Scientist: How does a binder grip a surface where small hydrophobic patches lie among acidic side chains that prefer to stay in water? That is the problem at this site on UPF0346 protein GTNG_1419, from Geobacillus thermodenitrificans.

The target sequence is: MEKSFYRYLLRFRHGYEEDPVVRFANGAYDDHGFPKGSADYEELSGYLELNGDYLESMVIFDELWEQFLHET

The starting nanobody is: QLQLVESGGGLVQAGGSLRLSCTASGSTFYMGWFRQGPGKEREFVASIFVGGGVTYYVDSVKGRFTISRDNAKNTLYLQMNSLKSEDTAVYYCAAKQIYGGELLNHWGKGTRVTVSS

In silico complex, binder last:
């Protein structure tokens, strides 16, 4: 099973744009610089702090990251 | 299958309050409320993460509505204060669940809220 936070996140793209999870998923999809192969929390969180203007708060990332880990 | 059962809808005067409930039959990680007013598309109202309890609201309800959960009862709430006629809608509970490695999206049947002037 390939483990990629990016591929996990893309599953949330379909929904209402007022939902910040949907906005995060679609923003990451449109972000050509997103580290698509990363499974490293520090790399992803650091990238999003600097480049993730589509992410309403880092808490959203942390919640989805914890759920992503539970799938493994 | 995960079951979502809403309750608490009804008729209320403008300026009044209602509390909606939604009981889930199984584990979820992200829950929310949506609504569909007469002749309108279904729209997002509010959401909550089960883990950290972080909440989000559409701008039109901020300061008036509060989403919350009782984890022991596996029950989602929406406290609606200062209700306006434009809040009239069928309110739907929604949840995301990971089951067998799959992301599943579930909807309740809805509960009707009517705000009269």
């Amino acid at each position: 099973m390939e483990k990629s936070f990016y591929r996990y996140l893309l599953r949330f793209r379909h929904g209402y744009e007022e939902d910040p999870v949907v906005r995060f998923a679609n923003g990451a999809y449109d972000d050509h610089g997103f580290p698509k192969g990363s499974a490293d929390y520090e790399e992803l969180s650091g990238y999003l702090e600097l480049n993730g203007d589509y992410l309403e708060s880092m808490v959203i990332f942390d919640e989805l990251w914890e759920q992503f880990l539970h799938e493994t | 299958q995960l079951q979502l059962v809403e309750s608490g809808g009804g008729l209320v005067q403008a300026g009044g309050s209602l509390r909606l409930s939604c009981t889930a039959s199984g584990s979820t990680f992200y829950m929310g409320w949506f609504r569909q007013g007469p002749g309108k598309e279904r729209e997002f109202v509010a959401s909550i993460f089960v883990g950290g309890g972080v909440t989000y609201y559409v701008d039109s309800v901020k300061g008036r509505f509060t989403i919350s959960r009782d984890n022991a009862k596996n029950t989602l709430y929406l406290q609606m204060n200062s209700l306006k006629s434009e809040d009239t809608a069928v309110y739907y509970c929604a949840a995301k669940q990971i089951y067998g490695g799959e992301l599943l999206n579930h909807w309740g049947k809805g509960t009707r809220v009517t705000v009269s002037s």

Colleague: Every structure and binding effect here is predicted by computation, and none is measured in a laboratory. Numbering runs sequentially along each chain, without an antibody scheme. Each mutant is built on and compared with the current lead, initially the starting design.

Scientist: What happens with Tyr30Leu, in the nanobody's first binding loop, CDR1?

Colleague: It ranks worse, so tyrosine stays. Tyr30 hydrogen-bonds to the target's Asp19 and rests against both that residue and Val21. Leucine offers hydrophobic surface but no hydroxyl, which may account for the loss. The mutant cannot be placed reliably, so its contacts are unknown.

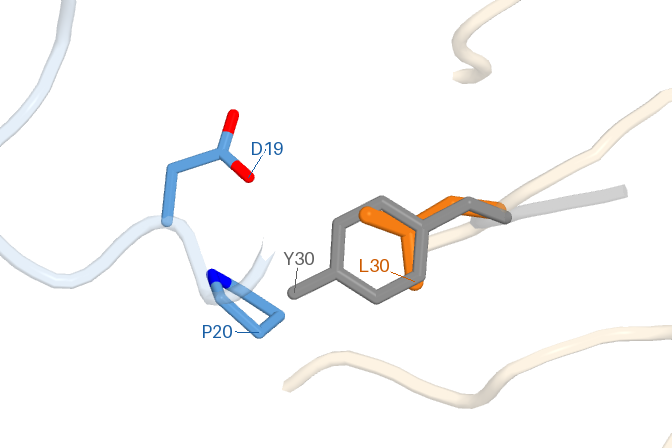
Tyr30Leu with the old binder overlaid on the new pose, showing the old side chain in gray, the new one in orange and target Asp19 and Pro20 in blue. The close-ups each come from a single predicted structure, whose polar contacts are dashed; the text follows the consensus of the predictions, so the two can differ.

Scientist: What about Ile98Ser together with Leu103Gly, both in CDR3?

Colleague: The pair is computed to be favorable and gives a new lead. Before, Ile98 touches the target's Glu71, and Leu103 lies against its Arg11 and Phe12. Afterward, the Ser98 backbone hydrogen-bonds to target Gln67, and Gly103 bonds to Arg11, backbone to backbone, while binder Gly101 loses its bond to Arg11. Among other shifts, binder Phe29 replaces Phe49 against target Leu64, and binder Tyr99 reaches His70. Smaller side chains may let the loop settle differently, but neither mutation can be credited alone.

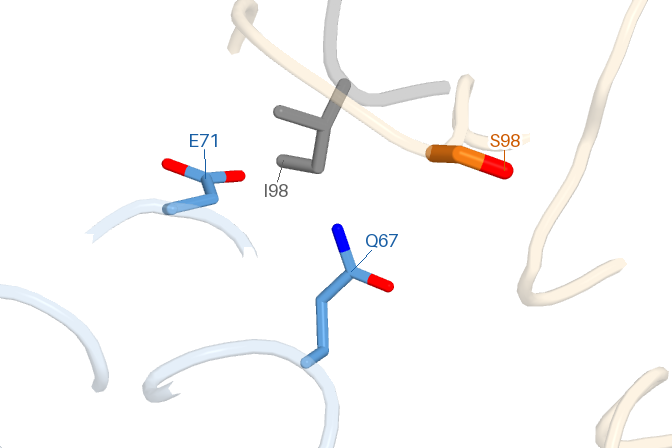
Ile98Ser beside target Gln67 and Glu71.

Scientist: How does Phe29Gln fare in CDR1?

Colleague: That mutant is far less likely to bind, by the model. The lead's Phe29 sits against Phe12, Leu64 and Gln67, all on target helices. A flexible, polar amide is probably a poor substitute for a ring on this largely hydrophobic patch, though no dependable pose emerges to show it.

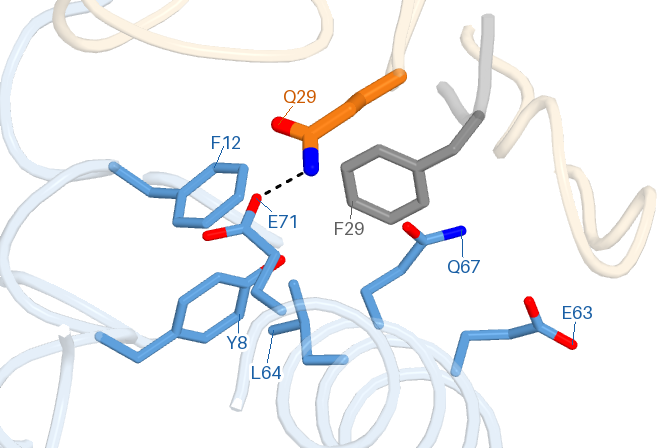
Phe29Gln among target residues including Phe12, Leu64 and Gln67.

Scientist: And Phe29His?

Colleague: It also ranks far worse, with an uncertain placement, and Phe29 remains. Histidine keeps a flat ring but is smaller and more polar. Together, these mutants suggest that the target's Phe12 and Leu64 prefer a hydrophobic partner, and that ring shape alone is insufficient.

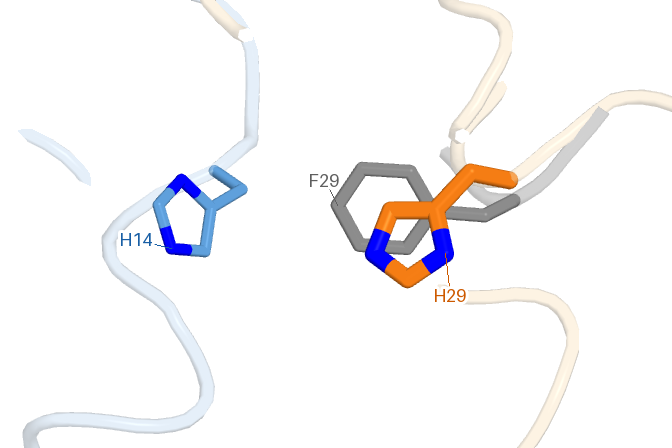
Phe29His with target His14, the old binder overlaid on the new pose.

Scientist: Moving to CDR2, what does Phe49Lys do?

Colleague: The mutation is computed to be strongly unfavorable and is dropped. Phe49 covers the target's Val21, Ile60 and Glu63. Lysine could in principle pair with the glutamate, but would probably cover the valine and isoleucine poorly, and burying its charge is costly. The model gives no trustworthy arrangement for this mutant.

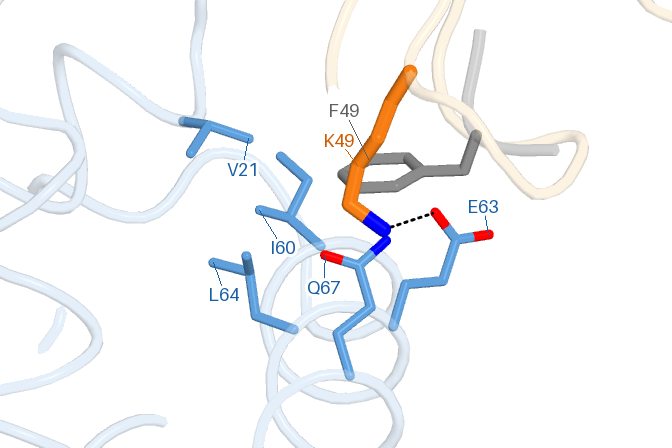
Phe49Lys with target Val21, Ile60, Glu63, Leu64 and Gln67.

Scientist: What is the effect of Gly103Trp in CDR3?

Colleague: It ranks far worse, so glycine is retained. Gly103 brings its backbone up to that of the target's Arg11, and a bulky indole may obstruct that approach or restrict the loop's shape. This is inference, since the mutant's binding geometry is unresolved.

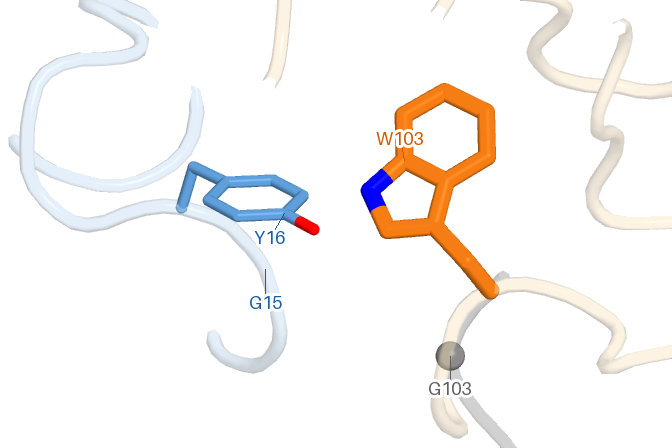
Gly103Trp with target Gly15 and Tyr16, the old binder superimposed on the new pose.

Scientist: How does Tyr30Leu behave in the current lead?

Colleague: By the model, the mutant is less likely to bind, and it is set aside. Leucine only grazes the target's Asp19 and Val21, and the tyrosine's hydrogen bond is gone. Binder Gly52 also loses its backbone bond to target Glu63. There are gains, including a salt bridge from binder Lys96 to Asp19, but they apparently do not compensate.

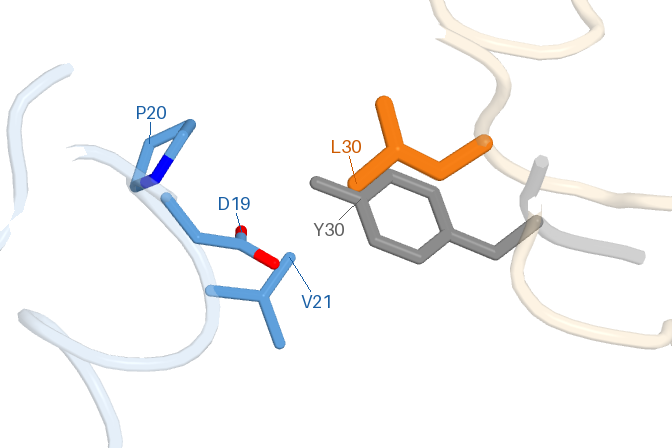
Tyr30Leu near target Asp19, Pro20 and Val21.

Scientist: What comes of combining Lys96Glu and Tyr99Glu in CDR3?

Colleague: The combination ranks worse, and neither is kept. In the lead, Lys96 lies against the target's Phe12, and Tyr99 against its His70 and Glu71. The mutant has no reliable pose. Adding two carboxylates near an acidic surface plausibly causes repulsion, but their separate effects cannot be told apart.

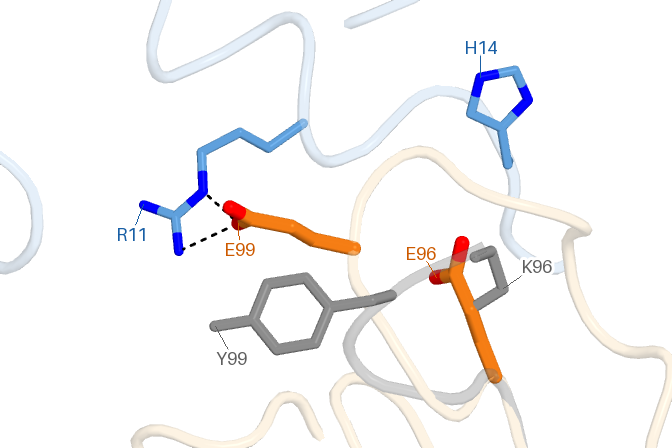
Lys96Glu and Tyr99Glu with target Arg11 and His14, the old binder overlaid on the new pose.

Scientist: And Lys96Arg?

Colleague: This mutant ranks far better and becomes the current lead. Arginine keeps the contact with target Phe12, and adds a salt bridge to Asp19 and a hydrogen bond to the His14 backbone. Its broad guanidinium group can donate hydrogen bonds in several directions. Since lysine is also positive, reach and geometry probably make the difference. The gain comes even though binder Ser98 and Gly103 lose their backbone bonds to the target.

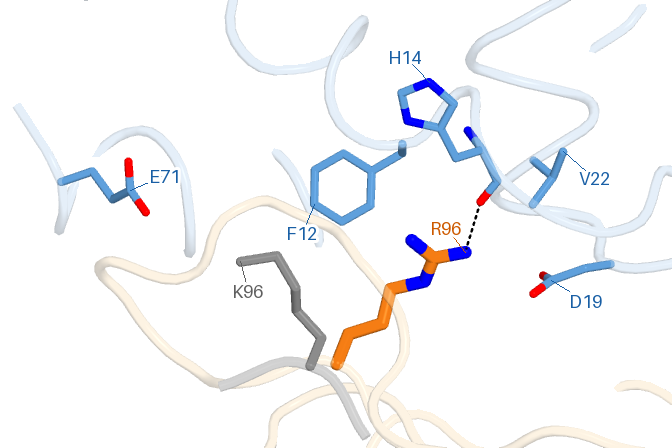
Lys96Arg among target residues including Phe12, His14 and Asp19.

Scientist: Farther along CDR3, what about Glu102Asp?

Colleague: It is computed to be favorable and is carried forward. The side chain shortens while keeping its charge, but both versions only brush the target's Arg11. The contacts do not explain the improvement.

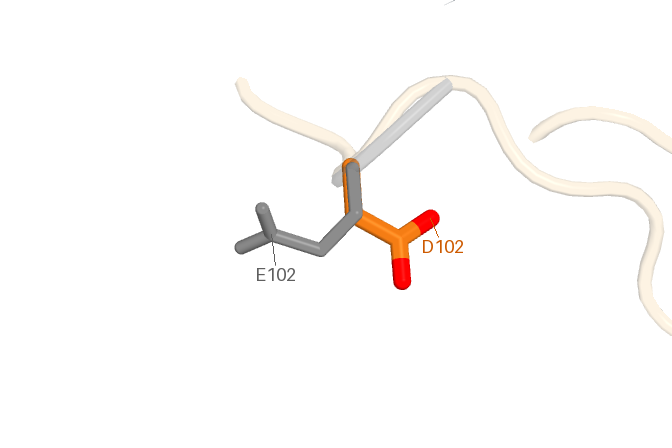
Glu102Asp, with no target residue near enough to be drawn.

Scientist: How does Gly52Val do in CDR2?

Colleague: The model finds this mutant more likely to bind, making it the current lead. Glycine's backbone hydrogen bond to target Glu63 gives way to valine resting against that residue. Even glutamate has a nonpolar stretch, and covering it may be worth more than a hydrogen bond for which water competes.

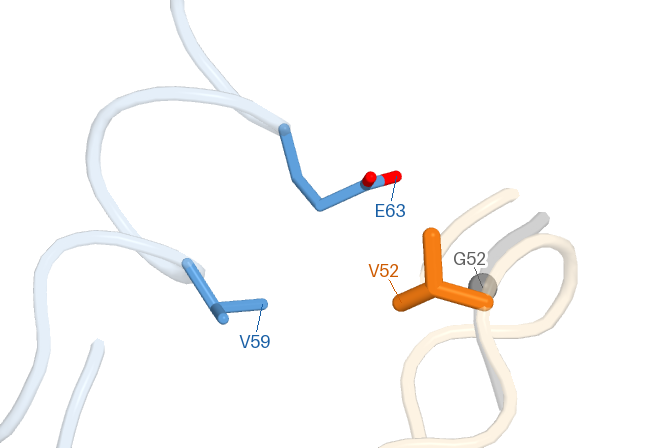
Gly52Val beside target Val59 and Glu63.

Scientist: What does Gly103Glu do?

Colleague: It ranks worse, and glycine stays. In this lead Gly103 has little contact with the target's Arg11 and Phe12. Glutamate reaches both and forms a salt bridge with Arg11, but also approaches the like charge of target Glu71. Meanwhile binder Arg96 loses its bridge to Asp19, Phe29 leaves Phe12, and Phe49 leaves Val21. The new charge pair seems to come at the expense of more useful contacts.

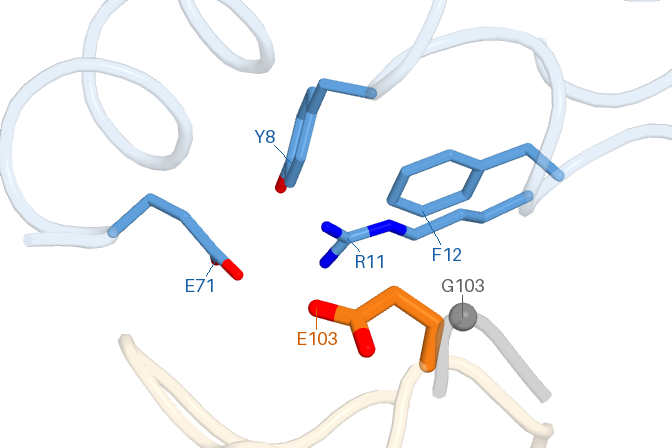
Gly103Glu with target Tyr8, Arg11, Phe12 and Glu71.

Scientist: And Val54Lys, in CDR2?

Colleague: The ranking is essentially unchanged, so the lead keeps valine. Either side chain leans on the target's Val59, lysine presumably through its hydrocarbon stem, and the added charge finds no salt bridge.

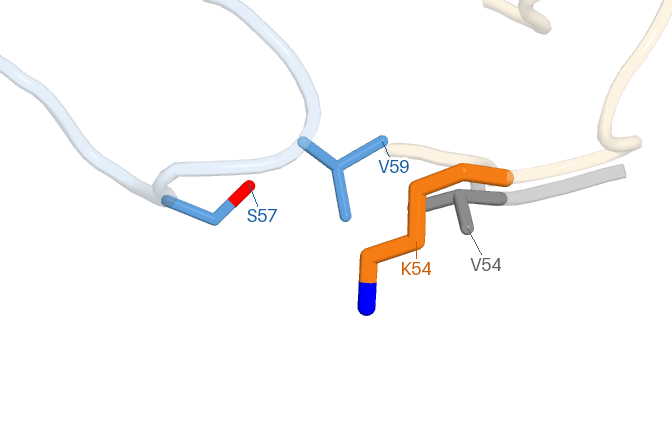
Val54Lys next to target Ser57 and Val59.

Scientist: What about Val52Lys in the same loop?

Colleague: That is computed to be unfavorable and is not adopted. Valine's contact with target Glu63 reverts to a backbone hydrogen bond, with no salt bridge from the lysine. A new bond from the binder's Gly100 backbone to target Glu71 does not rescue it. Compact nonpolar contact appears to suit position 52 better than either glycine or a long, charged chain.

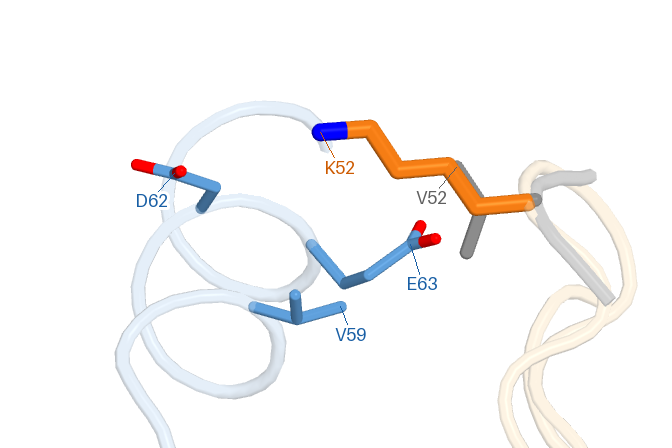
Val52Lys near target Val59, Asp62 and Glu63.

Scientist: What follows from Tyr99Gly in CDR3?

Colleague: It ranks about level with the lead, which keeps tyrosine. Tyr99 lies along the target's Glu66, Gln67 and His70, with a backbone hydrogen bond to Gln67, and glycine gives up nearly all of this. However, the backbones of binder Gly100 and Gly101 gain bonds to target Glu71, so a rearranged loop may make up the difference.

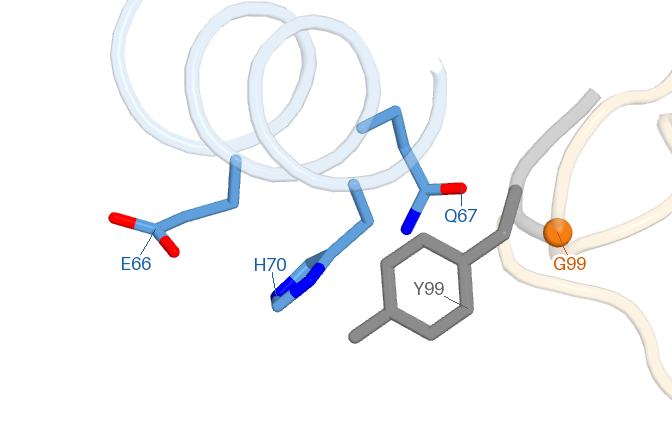
Tyr99Gly alongside target Glu66, Gln67 and His70.

Scientist: With Arg96, Asp102 and Val52 in the binder, how does Tyr30Leu fare?

Colleague: Here it is far less likely to bind, by the model, and Tyr30 stays. Leucine loses the target's Asp19 altogether and scarcely reaches Val21. Binder Phe49 also slips off Val21, and Phe44 off target Pro20. Tyrosine may therefore help seat its neighbors as well as supply a hydrogen bond.

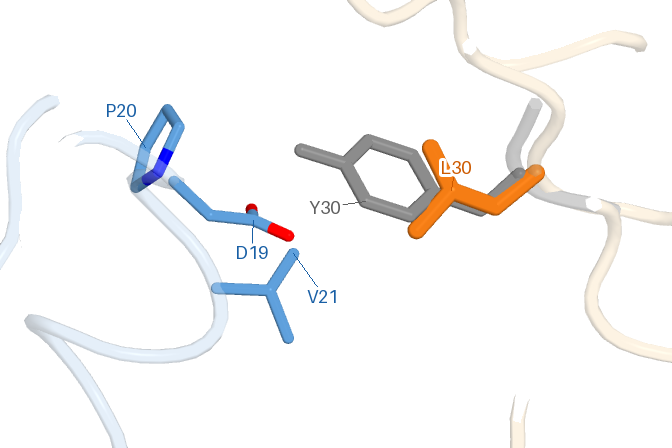
Tyr30Leu with target Asp19, Pro20 and Val21.

Scientist: And Phe49Lys in this lead?

Colleague: It again ranks far worse and is discarded, with no credible placement on the target. Phe49 still spans the target's Val21, Ile60 and Glu63 in the lead, and the gains elsewhere apparently cannot offset replacing that ring with a charge.

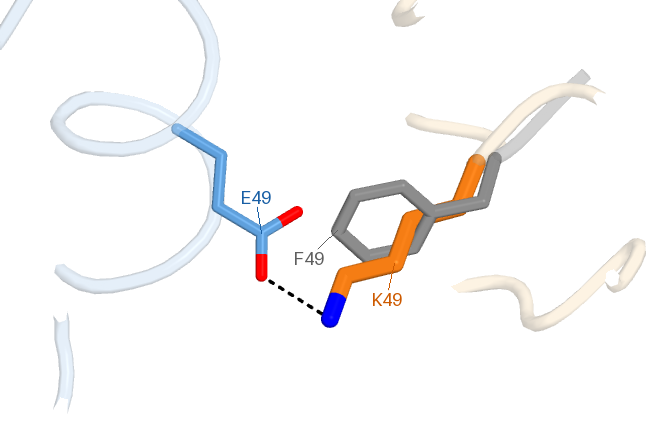
Phe49Lys with target Glu49, the old binder superimposed on the new pose.

Scientist: Which design comes out best overall?

Colleague: The one carrying Gly52Val, Lys96Arg, Ile98Ser, Glu102Asp and Leu103Gly. It ranks far better than the start, and its interface is predicted with confidence.

Its sequence is: QLQLVESGGGLVQAGGSLRLSCTASGSTFYMGWFRQGPGKEREFVASIFVGVGVTYYVDSVKGRFTISRDNAKNTLYLQMNSLKSEDTAVYYCAARQSYGGDGLNHWGKGTRVTVSS

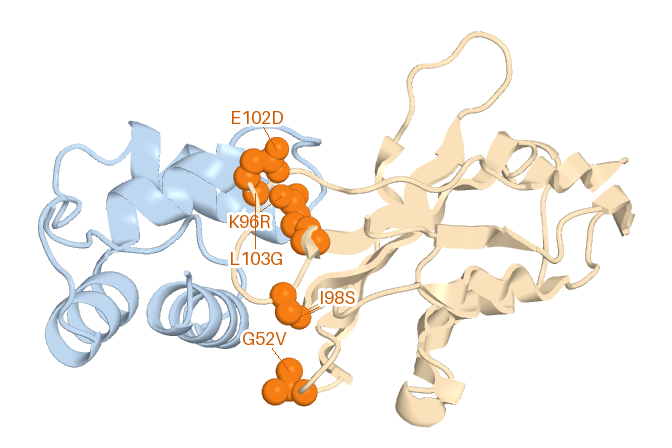
The whole final complex, with the target in pale blue, the binder in pale orange and side chains that differ from the start as orange spheres.

Scientist: So what does this target want from a binder?

Colleague: The predictions favor hydrophobic rings on its helical patches: binder Phe29 against Phe12 and Leu64, and Phe49 against Val21 and Ile60. At the target's Asp19, they favor a hydrogen bond from Tyr30 and a salt bridge from Arg96. They also prefer valine at binder position 52 and, among the residues tried, glycine at 103, in the company of Ser98 and Asp102. Positions 54 and 99 look more tolerant. The binder's Phe34, Arg42 and Trp107 meet target Tyr16, and its Phe44 and Tyr56 meet Pro20, though no mutant tests their importance.

The predictions disfavor polar replacements for Phe29 or Phe49, leucine at 30, tryptophan or glutamate at 103, and glutamates at 96 and 99 together. Nor do they reward positive charge simply because the target is acidic, since lysine brings no gain at 49, 52 or 54. Positive charge is predicted to help where the side chain's reach and shape fit a specific partner, as with Arg96 at the target's Asp19.